User: The site on this target, the PTS sugar transporter subunit IIA from Enterococcus, mixes exposed leucines with histidines, amides and charges of both signs. How does a nanobody cover the greasy part while satisfying the polar groups?

The target is: MGSPLFGKVFSLKSVPLHPLAQGILGEGVVVLPYEGKLVAPFAGEVVSILPNQHVITLRSEKGTELLIHLGINSKKAANDLFKLNKMAGDQIYPGESLIEFDLTLLKELGIDSRSMIILLEAEGEFIWKEELNYLETFVEIEEK

The starting nanobody is: EVQLVESGGGLVQAGGSLRLSCVASGIIVELTILAWYRQPPGNERDWVATIFNGKLFYADSVKGRFTVSRDNAKNTLYLQMNSLEPEDTATYYCWDNQFDIWGQGTLVTVSS

Computed backbone of the complex, before any changes:
Amino acid sequence: MGSPLFGKVFSLKSVPLHPLAQGILGEGVVVLPYEGKLVAPFAGEVVSILPNQHVITLRSEKGTELLIHLGINSKKAANDLFKLNKMAGDQIYPGESLIEFDLTLLKELGIDSRSMIILLEAEGEFIWKEELNYLETFVEIEEK
Amino acid sequence: EVQLVESGGGLVQAGGSLRLSCVASGIIVELTILAWYRQPPGNERDWVATIFNGKLFYADSVKGRFTVSRDNAKNTLYLQMNSLEPEDTATYYCWDNQFDIWGQGTLVTVSS
């Protein structure tokens, strides 16, 4: 599975106080983005978007679901800080821009841009790198 | 006025059942990630169960005994607890991701 973000990689344990980072929905990684763009990591669909929480859930054609939580404390951000290019039910293709955001503005507002990428109901072997580019493989998914 | 209010706690014998409720105000329960946590006496708060997008997630210690559910019309999260054990004694909290808020908790005591 390719990365939906371009940035520096950390373990979920790097955000120990956030309930979602404790693995309650599955295994994952944290990415500190270098660019304010979330791309589709695979072909599939958008399952849901929680814009006030900046959470998007995607499902691949093989049925793997991925949750992306943009920012650690982003729930206080106004909805217009994140530009949504897709809606729930939309088809997605690798590399398509899904959400755009201004990293400089987030930093000025005190919003931690570290973002969680979580595998829902799936197991995978994570390939740990210090950095990931868009669509660079970061996890090998066990197929059911 | 965003608020979560837990209820339904009490004293129950081992092997018994309880149903906890978490009524939400200022949050639409179907548009957020909701979870139950519990804090045993003298211990840290532990995750119990989560509901999100119709999917249900459980801690291993409660799998098969506890069921999380949601009533969107009543804007309420539930925890059905069956086959209760003394180790389930704790204050139970609901949590919301949208505002990162916790309820005040409801105490469950399971007697041996």

Expert: It needs both close packing and well-placed polar partners. At the start, its CDR2 loop lies against target L25, L50 and L67, while CDR1 and CDR3 both reach target L20 and Q53. Numbering is sequential along each chain, not an antibody scheme. All structures and outcomes here are computed, not measured by experiment.

User: What happens with the binder mutations F52→L/Q98→E/D100→Q?

Expert: This variant outperforms the start in silico and becomes the running best. Binder L52 keeps the phenylalanine's contact with target L67 and trades target L50 for L120. E98 still lies against target Q53 and adds a hydrogen bond to target N52. Q100 gives up the aspartate's salt bridge to target K75, but hydrogen bonds to target H18 and the backbone of I72. An amide can donate to a backbone carbonyl, as a carboxylate cannot, which may help, though the three mutations share the credit.

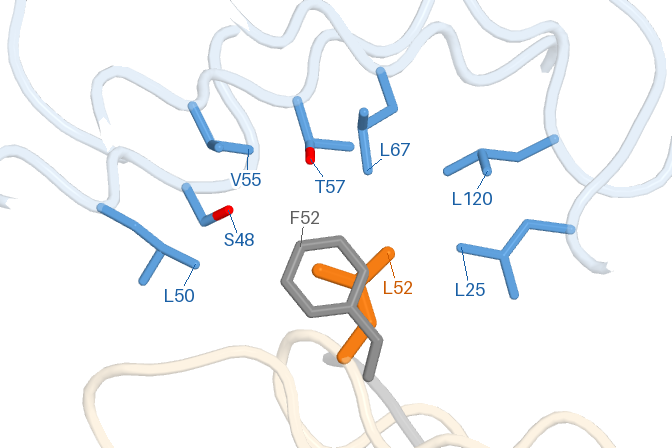
F52→L is shown near target L50, L67 and L120, with the old side chain gray, the new one orange and target residues blue. These views use one predicted model apiece and draw its polar contacts as dashes; a bond that most other predictions lack is treated as absent in the text.

User: What about adding N53→P/G54→D?

Expert: Computed binding goes up, and both mutations join the running best. Binder N53 hydrogen bonds to target S48, whereas proline rests against both S48 and L50. Glycine has no steady contact, but D54 meets target V47 and forms a salt bridge with R59, despite the like charge of target E65 nearby. Binder K55 also gains packing against E65. The added contacts, perhaps with a stiffer loop, seem to outweigh the repulsion.

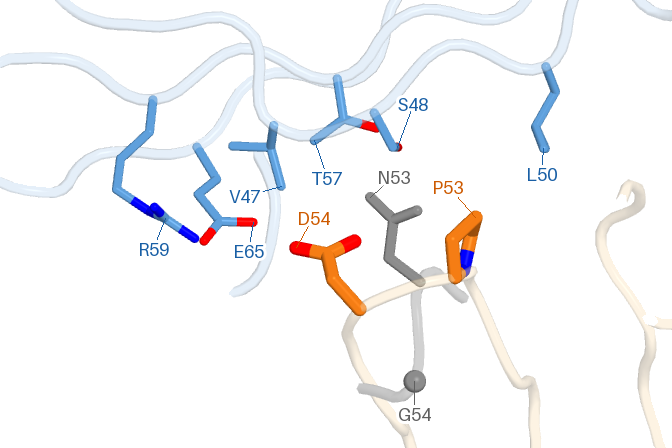
N53→P/G54→D is shown with target V47, S48, L50, R59 and E65.

User: How does L31→D/T32→S/E98→Q fare?

Expert: It is far inferior by the score, so the running best stays. Binder positions 31 and 32 both lose their hydrogen bonds to target Q53, and Q98 touches target N52 but no longer Q53. The salt bridge from binder D54 to target R59 also goes. Releasing Q53 from both loops is a plausible cause.

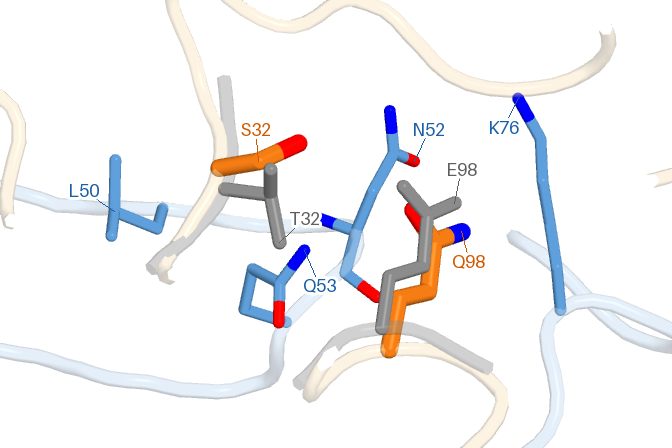
T32→S and E98→Q appear beside target N52 and Q53.

User: And L31→W/I33→F/K55→R?

Expert: The modelled interaction gets much weaker, and the variant is dropped. Binder W31 reaches target P51, but the CDR1 hydrogen bonds to Q53 vanish. F33 keeps target L20 and loses L50, while R55 preserves the salt bridges to target E65 and E121 without lysine's packing. The aromatic rings may be too bulky for CDR1 to sit as before.

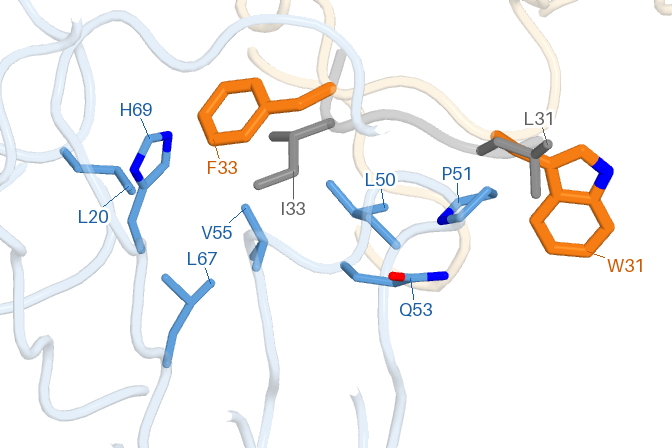
L31→W and I33→F are drawn with target L20, L50, P51 and Q53.

User: What does L31→F/L52→K do?

Expert: It makes the nanobody far less likely to bind, by the model, and is set aside. No reliable pose emerges, so the new contacts are unknown. In the running best, binder L52 lies against target L67, where burying a charge could be costly, but F31 may contribute too.

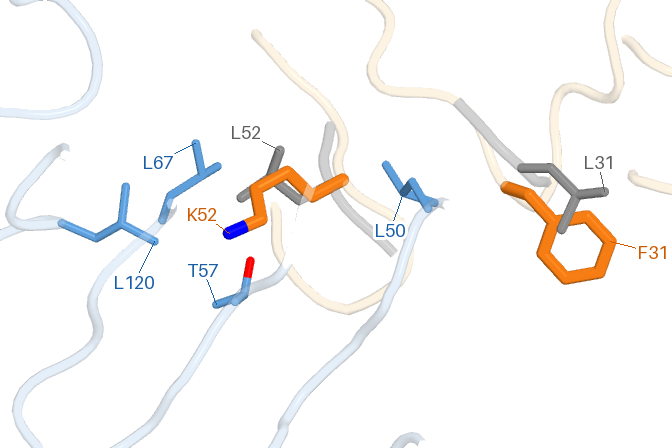
L31→F/L52→K is overlaid on the earlier design's pose, near target L50, L67 and L120.

User: How about I28→N/E98→Q/Q100→E?

Expert: Computed binding drops sharply, leaving the running best unchanged. Binder position 28 has no steady contact either way, and Q98 keeps the packing against target N52 and Q53. E100 loses the hydrogen bond to the target's I72 backbone and only grazes that area. Losing the amide donor is the most visible explanation, though it is not isolated.

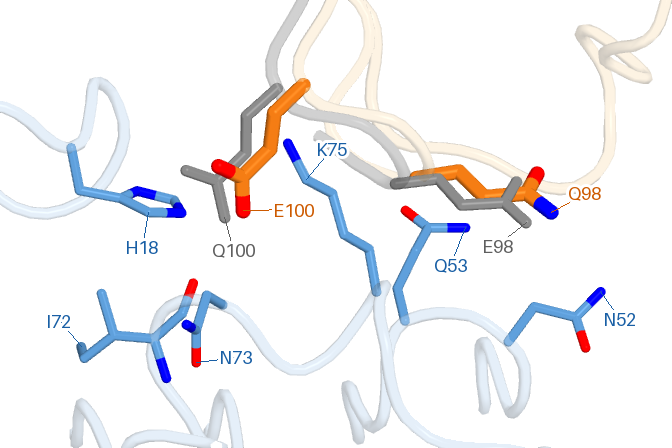
E98→Q and Q100→E are shown with target H18, N52, Q53, I72 and N73.

User: What comes of P53→S/D54→E/N97→H?

Expert: The variant underperforms badly in silico and is not kept. Binder H97 retains asparagine's hydrogen bonds to target Q53 and H69 and adds packing. However, S53 and E54 make no lasting contact, giving up target V47, S48, L50 and R59. Binder W95 also loses target H18 and L20, and Q100 its bond to target I72, so the local gain appears outweighed.

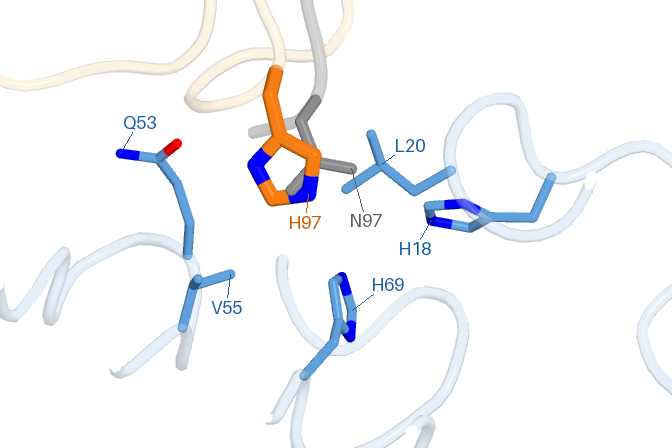
N97→H is shown among target L20, Q53 and H69.

User: And T50→L/F57→L?

Expert: By the score, it is far inferior to the running best, which stands. Binder L50 adds target L20 to threonine's contact with L25. But binder L57 keeps only target E121, whereas phenylalanine also covers L25 and L120, and binder L52 comes off target L67. Leucine may be too small to span the surface beneath the ring.

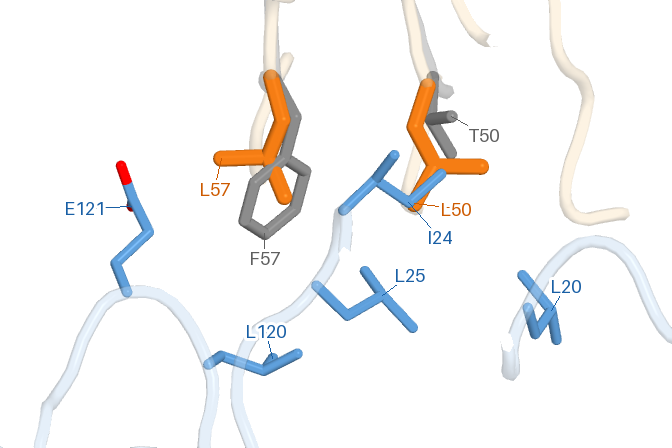
T50→L/F57→L appears with target L20, L25, L120 and E121.

User: What is the result of T32→Q/P53→N/F57→I?

Expert: Binding becomes much less likely, by the model, and nothing carries forward. The nanobody cannot be placed with confidence. The replaced residues hold target Q53, the S48/L50 patch and the L25/L120/E121 patch respectively, so several anchors may be disturbed together.

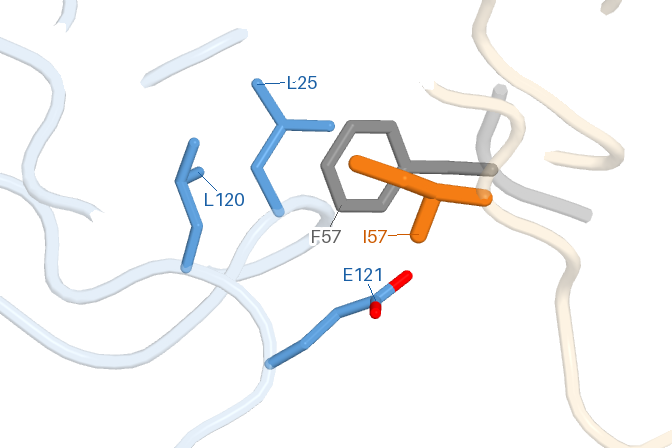
F57→I is drawn beside target L25, L120 and E121.

User: How does T50→Q/F57→Y compare?

Expert: The modelled interaction weakens greatly, so the running best holds. Binder Q50 still touches target L25. Y57 gains a hydrogen bond to target E121 but loses L120, and binder K55 no longer packs against target E65. These modest shifts do not readily explain so large a drop.

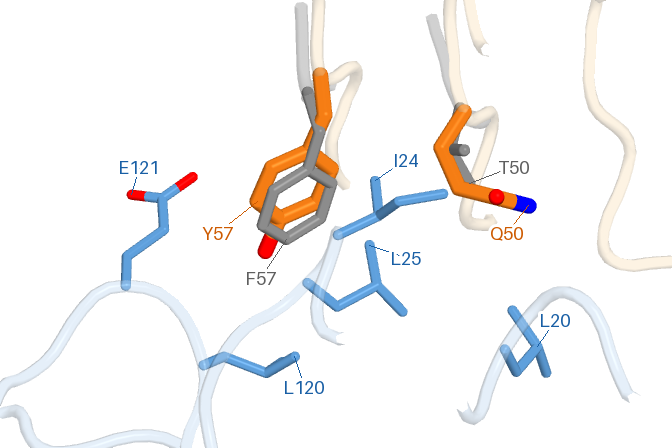
T50→Q/F57→Y is shown near target L25, L120 and E121.

User: What about T32→L/E98→V/Q100→T?

Expert: This variant underperforms by a wide margin in silico and is discarded. Its pose is too uncertain to read. The original side chains meet target N52, Q53 and the I72 backbone. Leucine and valine offer that polar surface no side-chain hydrogen bonds, and threonine may lack glutamine's reach.

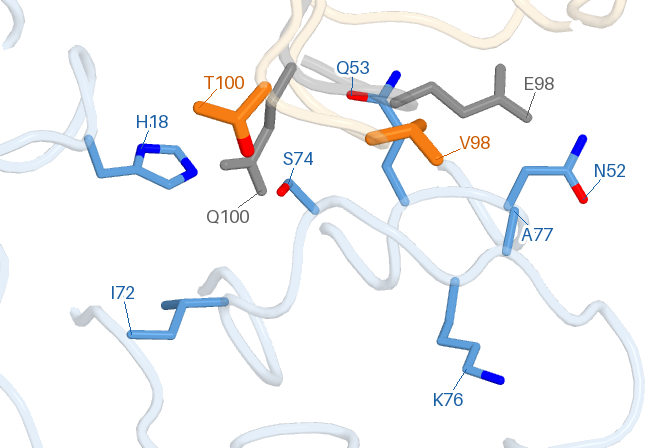
E98→V and Q100→T appear with target H18, N52, Q53 and I72.

User: And D54→W/K55→R/N97→F?

Expert: Computed binding falls steeply, and the running best remains. There is no trustworthy pose to inspect. Tryptophan cannot reproduce binder D54's salt bridge to target R59, nor phenylalanine N97's hydrogen bonds to target Q53 and H69, so large rings at polar positions are a reasonable suspect.

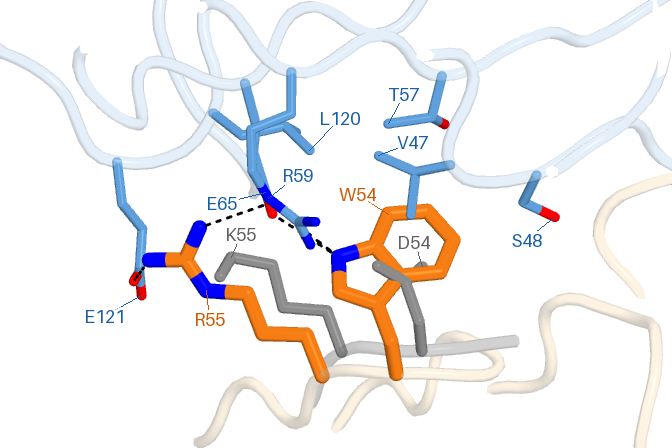
D54→W and K55→R are drawn with target V47, R59, E65 and E121.

User: What happens with T32→S/N97→D/Q100→D?

Expert: It is greatly inferior by the score and is left behind. Binder S32 has no steady contact, and L31 loses its backbone bond to target Q53. D97 keeps target H69 but switches from Q53 to H54, while D100 loses target I72 and merely brushes K75. The dismantled hydrogen bonding around Q53 probably contributes.

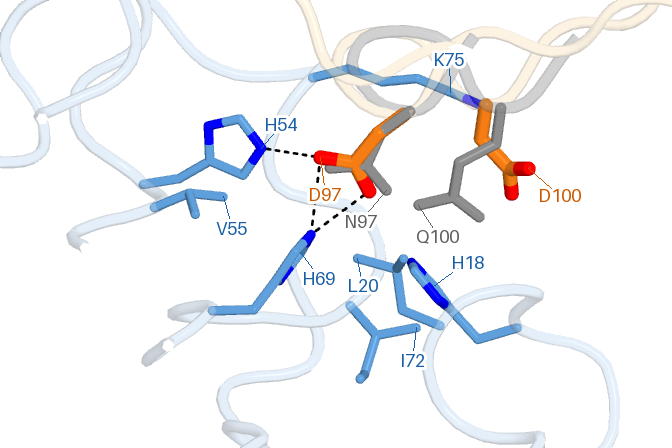
N97→D and Q100→D are shown with target H54, H69, I72 and K75.

User: How does W95→V/Q100→L do?

Expert: The modelled interaction is much weaker, so neither mutation stays. Binder W95 covers target H18, P19 and L20, whereas valine holds none of them. L100 touches target P19 instead of bonding to I72. The nanobody shifts, and CDR1 loses its hold on target Q53 and L20, suggesting that the broad indole ring helps seat the binder.

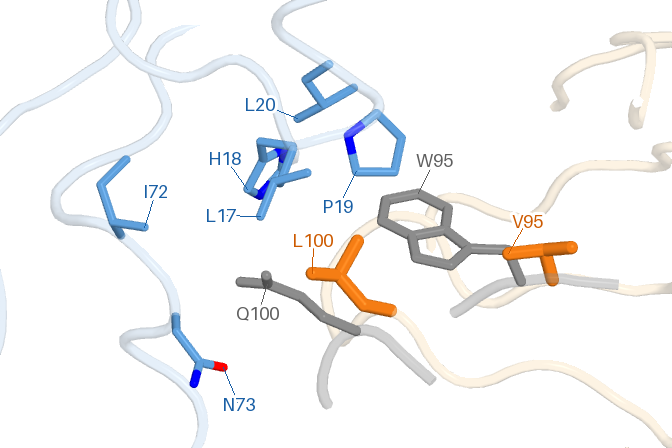
W95→V/Q100→L appears beside target H18, P19, L20 and I72.

User: What of T32→N/Q100→Y?

Expert: By the model, it is far less likely to bind than the running best, which is retained. Binder N32 preserves the hydrogen bond to target Q53. Y100 exchanges the bond to the target's I72 backbone for one to H18, and lies against H18, I72 and N73. Meanwhile CDR2 loses packing with target V47, S48 and L67. Fitting the new side chains may unsettle that loop.

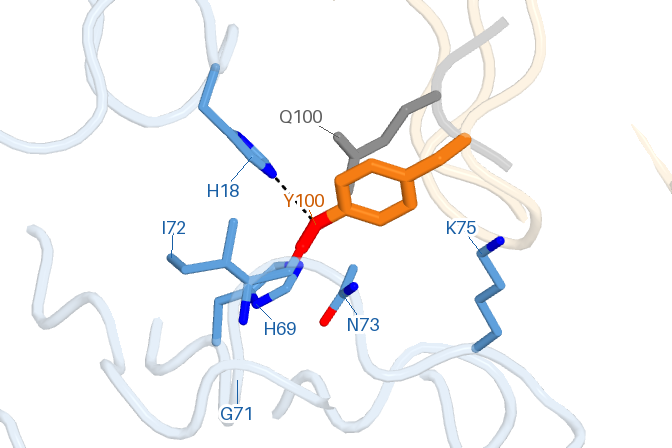
Q100→Y is drawn with target H18, I72 and N73.

User: And L56→T/Q100→E?

Expert: Computed binding goes down a long way, and the variant is not adopted. Binder position 56 has no steady target contact before or after. E100 again loses the bond to the target's I72 backbone, only skimming H18, N73 and K75. This supports a need for a donor here, although an indirect effect of T56 cannot be excluded.

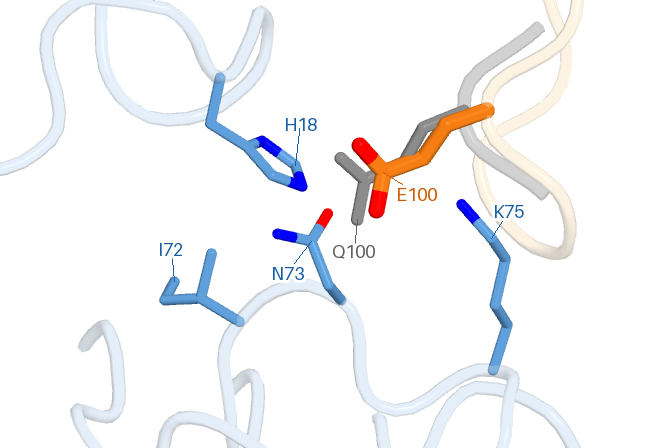
Q100→E is shown near target H18, I72, N73 and K75.

User: What does T32→M/D54→N give?

Expert: It underperforms heavily in silico, and the running best is unchanged. Binder M32 loses the hydrogen bond to target Q53. Neutral N54 gives up the salt bridge to target R59 and hardly meets V47 and S48. Binder L31, L52 and P53 lose contacts as well, and either mutation could be responsible.

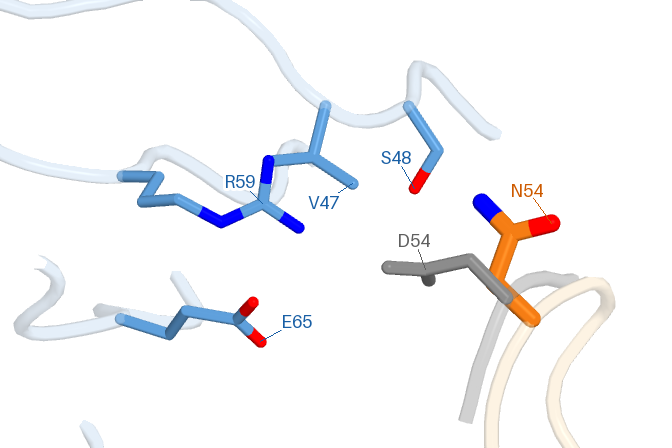
D54→N appears with target V47, S48, R59 and E65.

User: Which design is best overall?

Expert: The one carrying F52→L/N53→P/G54→D/Q98→E/D100→Q. It is far superior to the start by the score, and its interface is predicted with confidence.

Its sequence is: EVQLVESGGGLVQAGGSLRLSCVASGIIVELTILAWYRQPPGNERDWVATILPDKLFYADSVKGRFTVSRDNAKNTLYLQMNSLEPEDTATYYCWDNEFQIWGQGTLVTVSS

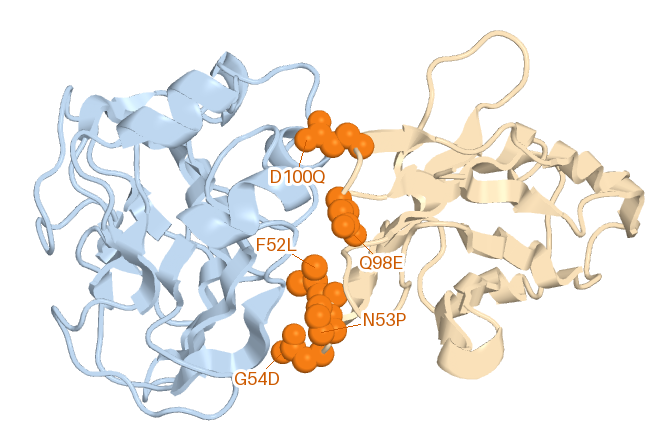
The whole final complex is shown with the target pale blue, the binder pale orange and side chains that differ from the start as orange spheres.

User: What does this target want from a binder?

Expert: The predictions favor fitted hydrophobic packing with specific polar partners, although mutations come in groups, so individual roles are inferred. Broad aromatics suit binder W95, over target H18, P19 and L20, and binder F57, over target L25, L120 and E121. Smaller side chains at binder I33, T50, L52 and P53 cover target L20, L25, L50 and L67, while framework W47 and W102 meet target I24 and P19.

Target Q53 is the polar hub, hydrogen bonded by binder T32, N97 and the L31 backbone, with E98 packed alongside. Amides suit binder 97, which also reaches target H69, and 100, which reaches the target's I72 backbone. The favored charges are aspartate at binder 54, facing target R59, and lysine at 55, facing target E65 and E121.

The predictions disfavor variants that add bulk to CDR1, put a charge at binder 52, shrink the aromatics at 57 or 95, place an acid at 100, or replace polar anchors with greasy side chains. A new local contact is no guarantee of better computed binding when contacts elsewhere are lost.